The target is 1-acyl-sn-glycerol-3-phosphate acyltransferase from Prochlorococcus.

Target sequence: MKHDIFQKLIYQLVSKLFVLPIYKFVFKGQLIGRENIPQKDSFIMVSNHGSLFDPPLLGHALGRNISFMAKAELFKIPFLGFVIKACGAYPVKRGIADKNTIRTACNKLSNNNCIGIFIDGTRQKNGRVNKPKQGAALLAFKNQKLLLPVAIVNSHRLIKFKFCIPFFSKIVIKVGKPVQPPQKSSRDDLNSVTMLLQDNINNLIG

Starting nanobody, numbered sequentially along the chain: QVQLVESGGGLVQVGGSLRLSCVVSGSISDDYDIGWYRQAPGKRREMVADIMVGFPIDYAGSVKGRFTISRDNAKKTSYLQMNNVKPEDTGVYYCRLWSRRFYWGQGTQVTVSS

In silico complex, binder last:
């Protein structure tokens, strides 16, 4: 209870003072599909992954409190570890394949906190969804929460050079229509939803 | 409302066996996760055994090989078979269910005597 309120306050502070100004003014950010974002219940945001900046941009640009997994070793860095923990990040060793990671995500969803998942598990050089994993579908099944497909465009090539001067790419975030959770946890049921998410996200990318 | 009622606790001799039951009542889907936890006096509650859908059954190292967790979905009941019990197994045993949220039972006392 107190922990959630503290995290929410820190999350809003980071969002308003740092992430949103950078998104809007440095990356000239644009959000398409805001009407598709659920307003009351928590959901599982599912996205492609192209850059180290994806978690803060996705987590704050949608206007909802979205928590992402972070590598356990990042929490050992004194200042960084404190800040990311206060913003709702949680440590993982192997991502969603770990039982403890699943339990942590379930707790956050039950407390009406949104979870963000990169469906490939890793950054992809072309910015598309290439090797989707079933972790998001499994979490949606266990929590019976909507899956929100989101594409972050151009994050894989954030910095460009022209005339030896670096400048930042424009970042577009596109939100698709929510996808219903699977009703069973069989490999085929999870895979069907996972493929649907891949198609939706890649279609948003274009 | 979902409710969990543990039963089967009591006094058991060292080396003996005991079977705990956790009956789940209320409207709930069959795909729930369920586990057993225990708390000795003055100690923190610890996981004993856990069934999570999609994962192997998990046991605490101190009970692996001696305890067996199972479930009967038709009866909405989870069982903890405790074999070859030891004095350190003494404590209050709780079941915990997860189905979109967590639920706890009230606990059942297990006392291991020599």
């Amino acid at each position: 209870m107190k922990h959630d309120i503290f995290q929410k306050l820190i999350y809003q502070l980071v969002s308003k003072l740092f992430v949103l100004p950078i998104y809007k003014f440095v990356f000239k950010g644009q959000l398409i599909g805001r009407e598709n974002i659920p307003q009351k219940d928590s959901f599982i945001m599912v996205s492609n992954h192209g850059s180290l900046f994806d978690p803060p941009l996705l987590g704050h640009a949608l206007g909802r409190n979205i928590s992402f997994m972070a590598k356990a070793e990042l929490f050992k860095i004194p200042f960084l570890g404190f800040v990311i923990k206060a913003c709702g990040a949680y440590p993982v060793k192997r991502g969603i394949a770990d039982k403890n990671t699943i339990r942590t995500a379930c707790n956050k969803l039950s407390n009406n906190n949104c979870i963000g998942i990169f469906i490939d598990g890793t950054r992809q050089k072309n910015g598309r969804v290439n090797k989707p994993k079933q972790g998001a579908a499994l979490l949606a099944f266990k929590n019976q929460k909507l899956l929100l497909p989101v594409a972050i465009v151009n994050s894989h090539r954030l910095i460009k050079f022209k005339f030896c001067i670096p400048f930042f790419s424009k970042i577009v975030i596109k939100v698709g229509k929510p996808v219903q959770p699977p009703q069973k946890s069989s490999r085929d049921d999870l895979n069907s939803v996972t493929m649907l998410l891949q198609d939706n996200i890649n279609n948003l990318i274009g | 409302q979902v409710q969990l009622v543990e039963s089967g606790g009591g006094l058991v001799q060292v080396g003996g066996s005991l079977r705990l039951s956790c009956v789940v009542s209320g409207s709930i889907s069959d795909d729930y996760d369920i586990g057993w936890y225990r708390q000795a006096p003055g100690k923190r509650r610890e996981m004993v055994a856990d069934i999570m859908v999609g994962f192997p059954i998990d046991y605490a190292g101190s009970v692996k090989g001696r305890f067996t967790i199972s479930r009967d979905n038709a009866k909405k009941t989870s069982y903890l078979q405790m074999n070859n019990v030891k004095p350190e197994d003494t404590g209050v045993y709780y079941c915990r269910l997860w189905s979109r949220r967590f639920y706890w039972g009230q606990g059942t006392q297990v006392t291991v005597s020599s």

All structures and changes in binding described here come from computation, not measurement.

## Position 50

What happens when the binder's CDR2 takes the edit Asp50 to Tyr? Predicted binding is weaker. Asp50 forms salt bridges with the target's Lys99 and Arg103, which a bulky, neutral ring cannot replace. That loss probably explains why the mutant has no reliable pose. The starting design remains the template, the best design so far and the base for the next edit.

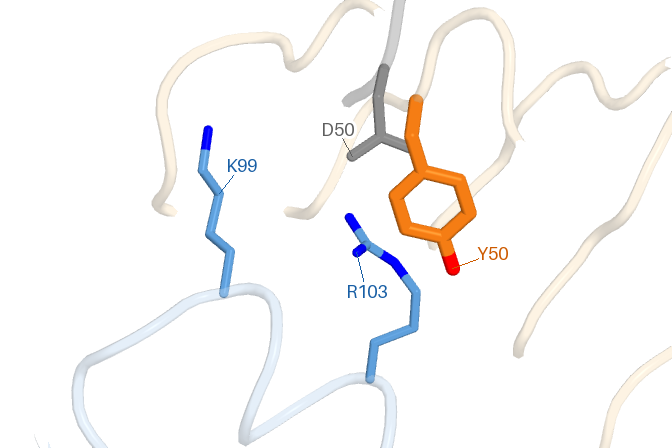
Asp50 to Tyr, with the old side chain in gray, the new one in orange and the target's Lys99 and Arg103 in blue. Here and below, any dashes link polar atoms that lie close in one sampled model; the text follows the consensus of the predictions, so the two can differ.

## Position 50 again

How does Asp50 to Glu compare? Predicted binding is essentially unchanged, and the template stays. Glutamate keeps the salt bridges to the target's Lys99 and Arg103, suggesting that charge matters more here than length. Nearby, the binder's Asp58 gains a salt bridge to Lys99, and its Phe55 trades contact with target Leu138 for Asp98.

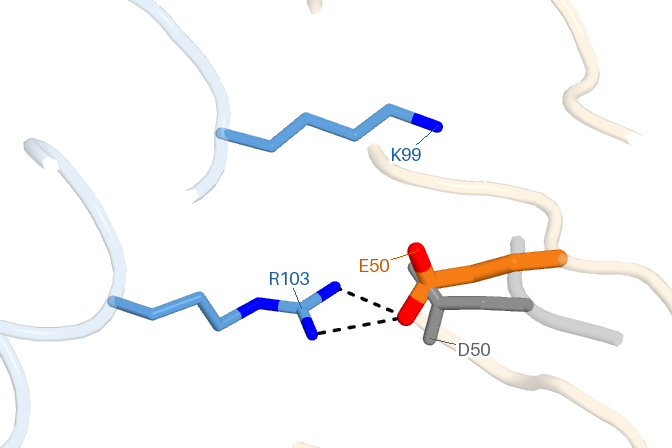
Asp50 to Glu, beside the target's Lys99 and Arg103.

## Positions 50, 53 and 56

What about combining Asp50 to His, Val53 to Leu and Pro56 to Ile? These edits are expected to hurt. In the template, Val53 only grazes the target, while Pro56 makes a backbone hydrogen bond to target Lys99. The mutant cannot be placed with confidence. Losing the charge of Asp50 is a plausible cause, though the other edits may contribute.

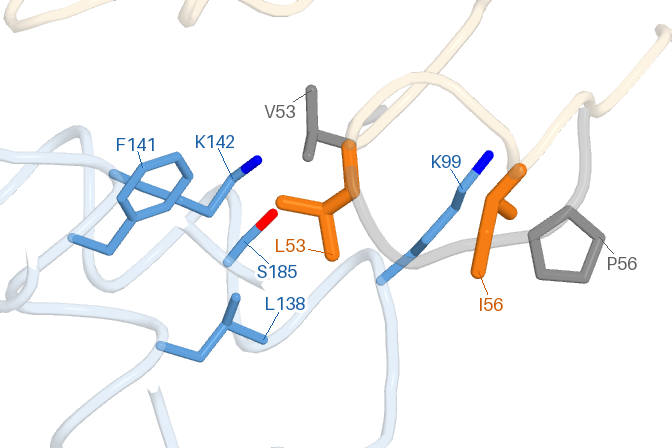
Val53 to Leu and Pro56 to Ile, laid onto the template's pose near target Lys99, Phe141 and Lys142.

## Positions 50, 55 and 58

Where do Asp50 to Lys, Phe55 to Tyr and Asp58 to Tyr lead? The mutant is inferior by the score, and its pose is uncertain. Lysine would put a positive charge beside the target's Lys99 and Arg103, perhaps turning attraction into repulsion. The tyrosines also alter a ring that rests against target Ala97, Lys99, Ile102 and Leu138 and remove an acid near Lys99, so no single edit can be blamed.

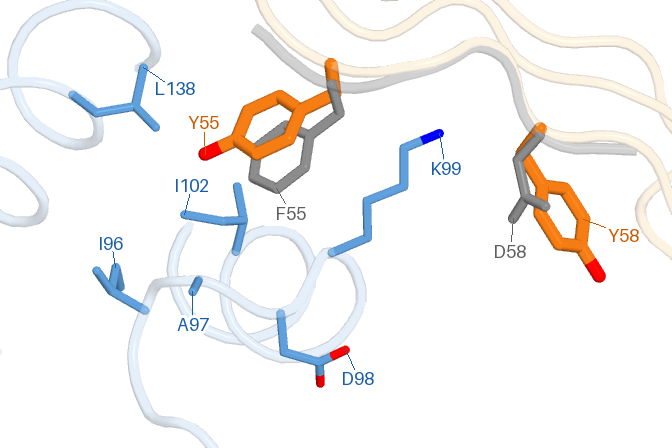
Phe55 to Tyr and Asp58 to Tyr, overlaid on the template's pose with target Ala97, Lys99, Ile102 and Leu138.

## Position 100

What does reversing a charge in CDR3, Arg100 to Asp, do? It is predicted to diminish binding. Arg100 lies against the target's Gln144, whereas the mutant finds no convincing placement. The shorter aspartate may fit poorly here, but the contacts offer no clear explanation.

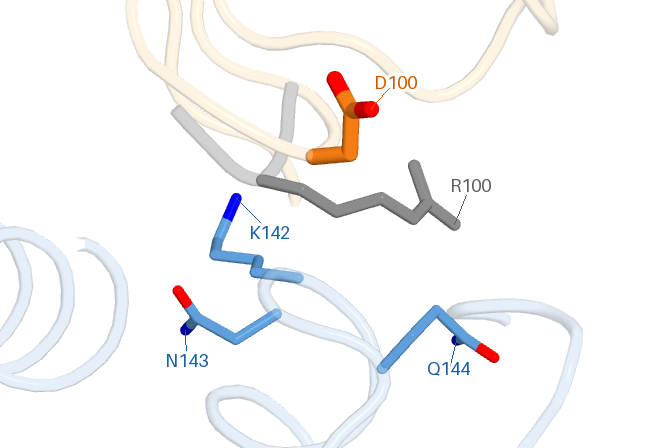
Arg100 to Asp, near the target's Lys142, Asn143 and Gln144.

## Position 52

How does Met52 to Phe fare in CDR2? Predicted binding is stronger, and this mutant becomes the template. Methionine packs against the target's Lys99, Ile102 and Arg103; phenylalanine keeps those partners and also reaches Lys142. Lysine and arginine have long hydrocarbon stems beneath their charged tips, and a broad ring probably covers these, along with Ile102, more fully.

Elsewhere in the binder, Asp58 gains a salt bridge to target Lys99, and Trp98 a hydrogen bond to the backbone of target Lys142. The binder's Phe55 exchanges target Leu138 for Asp98, and its Pro56 loses the backbone hydrogen bond.

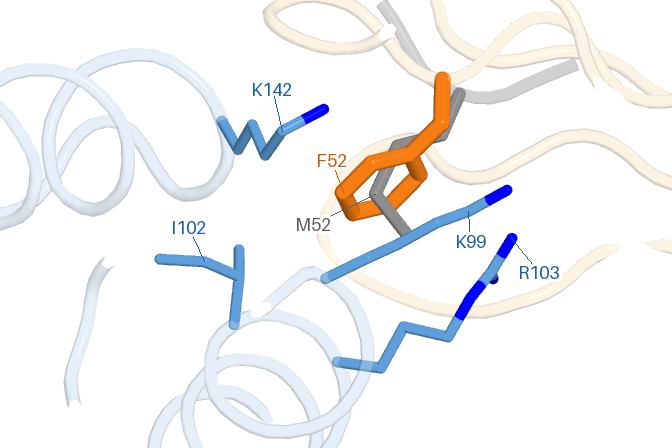
Met52 to Phe, among the target's Lys99, Ile102, Arg103 and Lys142.

## Positions 31, 33 and 102

What follows from Asp31 to Glu, Asp33 to Glu and Phe102 to Asn? The set is expected to hurt, and it yields no dependable pose. In CDR1, Asp31 touches target Phe141 and hydrogen-bonds to Ser185, while Asp33 forms a salt bridge with target Lys142. The binder's Phe102 makes little contact. Longer acids may overshoot their partners, although neither is tested alone.

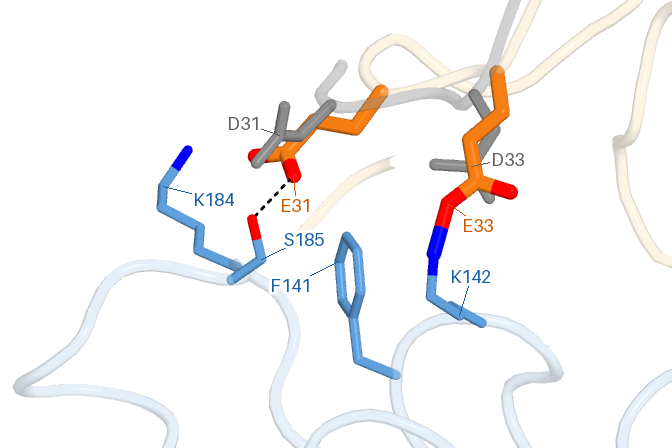
Asp31 to Glu and Asp33 to Glu, with target Phe141, Lys142 and Ser185.

## Positions 50, 52 and 58

What if CDR2 receives Asp50 to Tyr, Phe52 to Gln and Asp58 to Tyr? Predicted binding is far weaker. The template's acids both pair with target Lys99, Asp50 also pairs with target Arg103, and Phe52 packs against those same residues. Removing charge pairing and aromatic packing together likely leaves little to hold this patch, and no credible pose emerges.

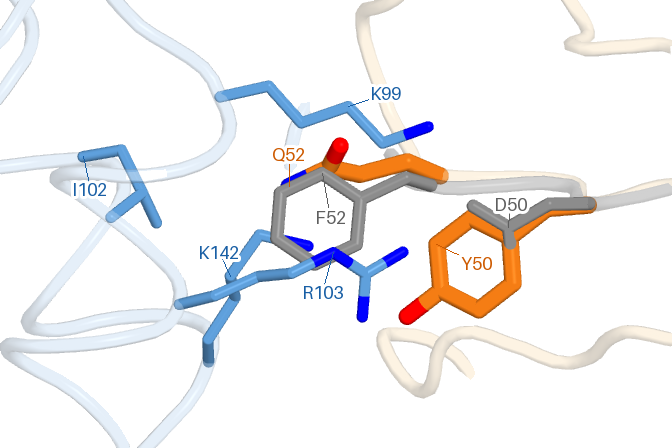
Phe52 to Gln and Asp50 to Tyr, laid onto the template's pose by target Lys99, Ile102, Arg103 and Lys142.

## Positions 52 and 98

How does the binder respond to Phe52 to Ser with Trp98 to Val? It is markedly inferior by the score and has no settled pose. The edits remove the ring spanning target Ile102 and its basic neighbours, plus the tryptophan that meets target Cys106 and the Lys142 backbone. Such small replacements probably leave these surfaces uncovered.

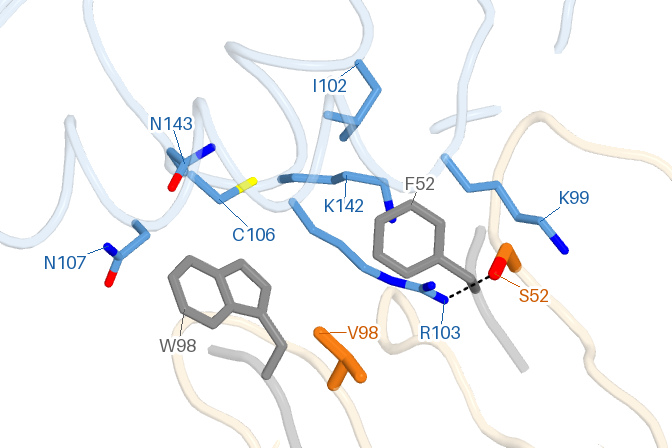
Phe52 to Ser and Trp98 to Val, with target Ile102, Arg103, Cys106 and Lys142.

## Positions 100 and 102

What comes of Arg100 to Gly together with Phe102 to Asp? The pair is predicted to boost binding, and both edits enter the template. Old and new residues alike only brush the target, and the binder's Trp98 loses its hydrogen bond, so direct contacts do not explain the gain. Removing a positive charge and adding a negative one may simply suit this basic surface.

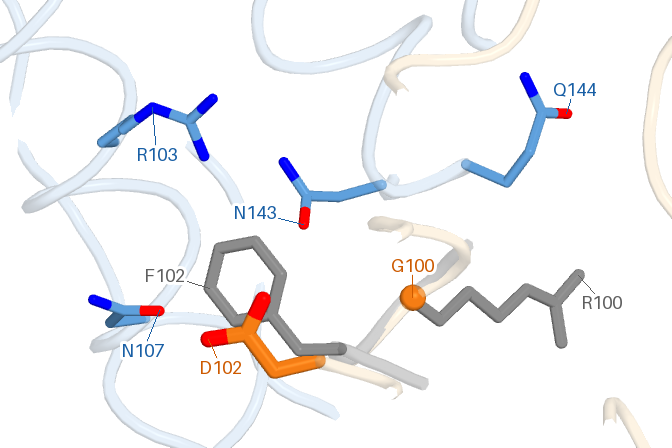
Arg100 to Gly and Phe102 to Asp, near target Arg103, Asn107, Asn143 and Gln144.

## Position 96

Does Arg96 to Lys make a difference? Yes, it is expected to hurt. Either side chain holds a positive charge close to the target's Arg103, so the swap leaves that repulsion in place. The contacts do not show why lysine does worse.

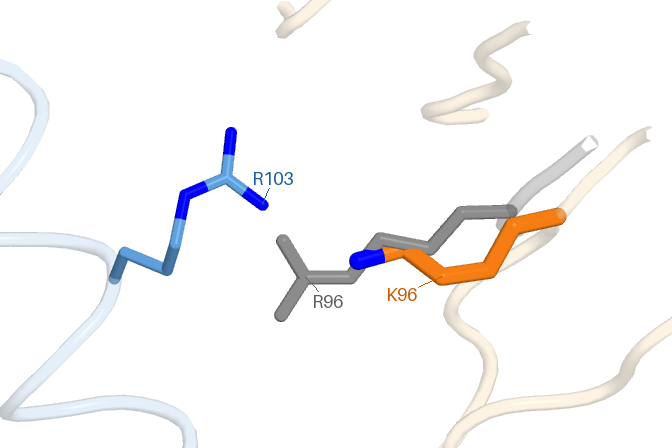
Arg96 to Lys, next to the target's Arg103.

## Position 98

What is the effect of Trp98 to Phe? The edit is predicted to diminish binding and is set aside. Tryptophan lies against the target's Cys106 and Ser110, while phenylalanine retains only Cys106. The smaller ring seems to cover less of this helix.

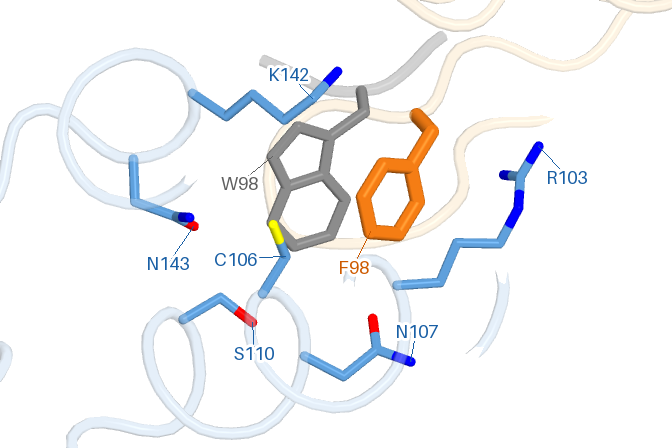
Trp98 to Phe, with target Arg103, Cys106 and Ser110.

## Positions 33, 53 and 55

How do Asp33 to Glu, Val53 to Pro and Phe55 to Leu work together? Predicted binding is much weaker, with no trustworthy pose. The template holds target Lys142 through a salt bridge from Asp33 and a backbone hydrogen bond from Val53, while Phe55 covers target Ala97, Asp98, Lys99 and Ile102. Proline restricts the backbone and lacks an amide hydrogen, so it could disturb the loop, but the longer acid or lost ring may matter as much.

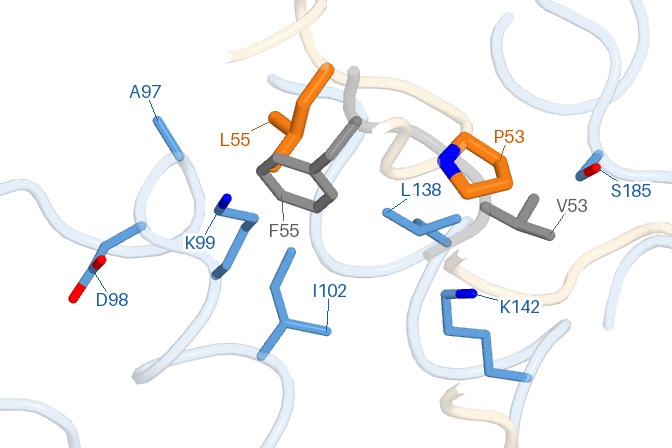
Phe55 to Leu and Val53 to Pro, near target Ala97, Lys99, Ile102 and Lys142.

## Positions 29, 98 and 99

What happens with Ser29 to Leu, Trp98 to Phe and Ser99 to Ala? This mutant is superior by the score and becomes the template. Ser29 has no lasting contact, but leucine settles against the target's Phe141, Lys142 and Gln144. The binder's Phe98 meets target Arg103 and Cys106 in place of Cys106 and Ser110, and binder position 99 makes no steady contact either way. Since Trp98 to Phe alone is unfavorable, the new leucine packing is the likeliest source of the gain, though it is not isolated.

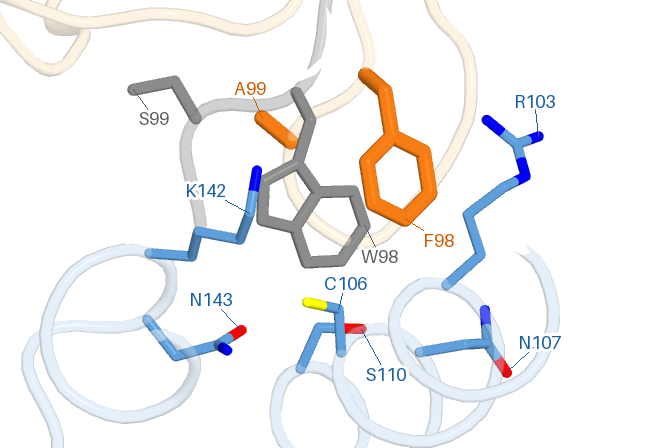
Trp98 to Phe and Ser99 to Ala, with target Arg103, Cys106 and Ser110.

## Positions 55, 98 and 100

Where do Phe55 to Gln, Phe98 to Leu and Gly100 to Pro leave the design? They are predicted to diminish binding. Aromatic packing gives way to hydrogen bonds, from Gln55 to the backbone of target Ala97 and from the Leu98 backbone to target Arg103. Pro100 touches target Asn143 but lacks glycine's backbone hydrogen bond to Asn107. The new contacts apparently do not repay what is lost.

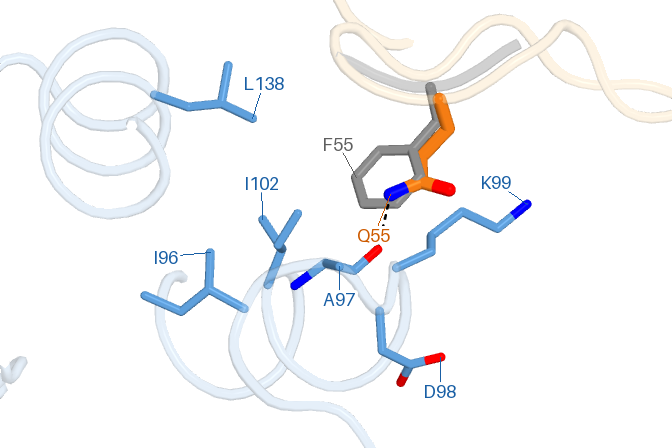
Phe55 to Gln, beside target Ala97, Asp98, Lys99 and Ile102.

## Positions 29, 52 and 100

What if Leu29 to Ser, Phe52 to Met and Gly100 to Arg bring back the starting residues? The mutant is far inferior by the score. Ser29 only skims target Phe141, Met52 lacks the ring's contacts with target Ile102 and Lys142, and the binder's Phe98 loses target Cys106. Arg100 gains a hydrogen bond to the backbone of target Asn143, seemingly too little to offset the lost packing.

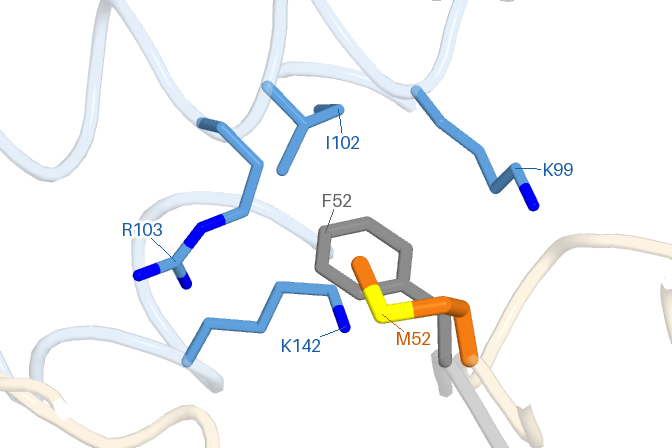
Phe52 to Met, among target Lys99, Ile102, Arg103 and Lys142.

## Positions 29, 98 and 102

How does a mutant with Leu29 to Phe, Phe98 to Gln and Asp102 to Ser perform? Its predicted binding is much weaker, and its placement is unresolved. In the template, Phe98 packs against target Arg103 and Cys106, and Asp102 now forms a salt bridge with that same arginine. Losing both holds on it may be costly, and phenylalanine may also fit less well than leucine beside target Phe141.

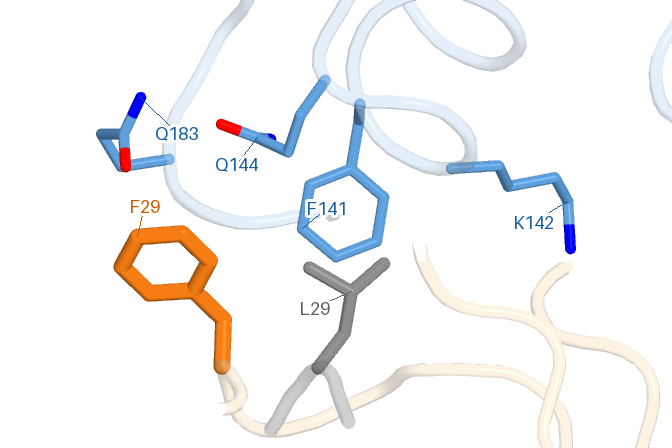
Leu29 to Phe, near target Phe141, Lys142 and Gln144.

## The resulting design

The best design is the template formed by the edits at positions 29, 98 and 99. It differs from the start by Ser29 to Leu, Met52 to Phe, Trp98 to Phe, Ser99 to Ala, Arg100 to Gly and Phe102 to Asp. Its predicted binding is far stronger than the starting design's, and its interface is modelled with moderate confidence.

Final sequence: QVQLVESGGGLVQVGGSLRLSCVVSGSILDDYDIGWYRQAPGKRREMVADIFVGFPIDYAGSVKGRFTISRDNAKKTSYLQMNNVKPEDTGVYYCRLFAGRDYWGQGTQVTVSS

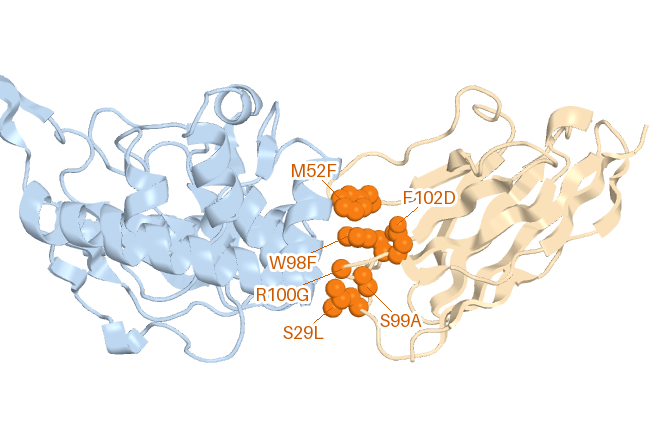
The final complex, with the target in pale blue, the binder in pale orange and side chains that differ from the start as orange spheres.

## What this target wants

The predictions favor acids facing the target's basic residues: Asp or Glu at binder position 50, along with Asp58, toward target Lys99, Asp33 toward target Lys142, and Asp102 toward target Arg103. The binder's Asp31 adds a hydrogen bond to target Ser185.

They also favor broad nonpolar side chains among those charges. The binder's Phe52 has the most direct support, joined by Phe55 near target Ile102, an aromatic ring at position 98 over target Cys106, and Leu29 against target Phe141. At position 98, tryptophan does better than phenylalanine in the only isolated comparison. The binder's Val53 and Gly100 supply backbone hydrogen bonds.

Single edits argue against Tyr50, Asp100 and Lys96 in the binder. Combined edits, whose individual effects are less certain, argue against removing the paired acids, lengthening those in CDR1, putting proline at 53 or 100, and replacing the rings at 52, 55 or 98 with smaller or polar side chains.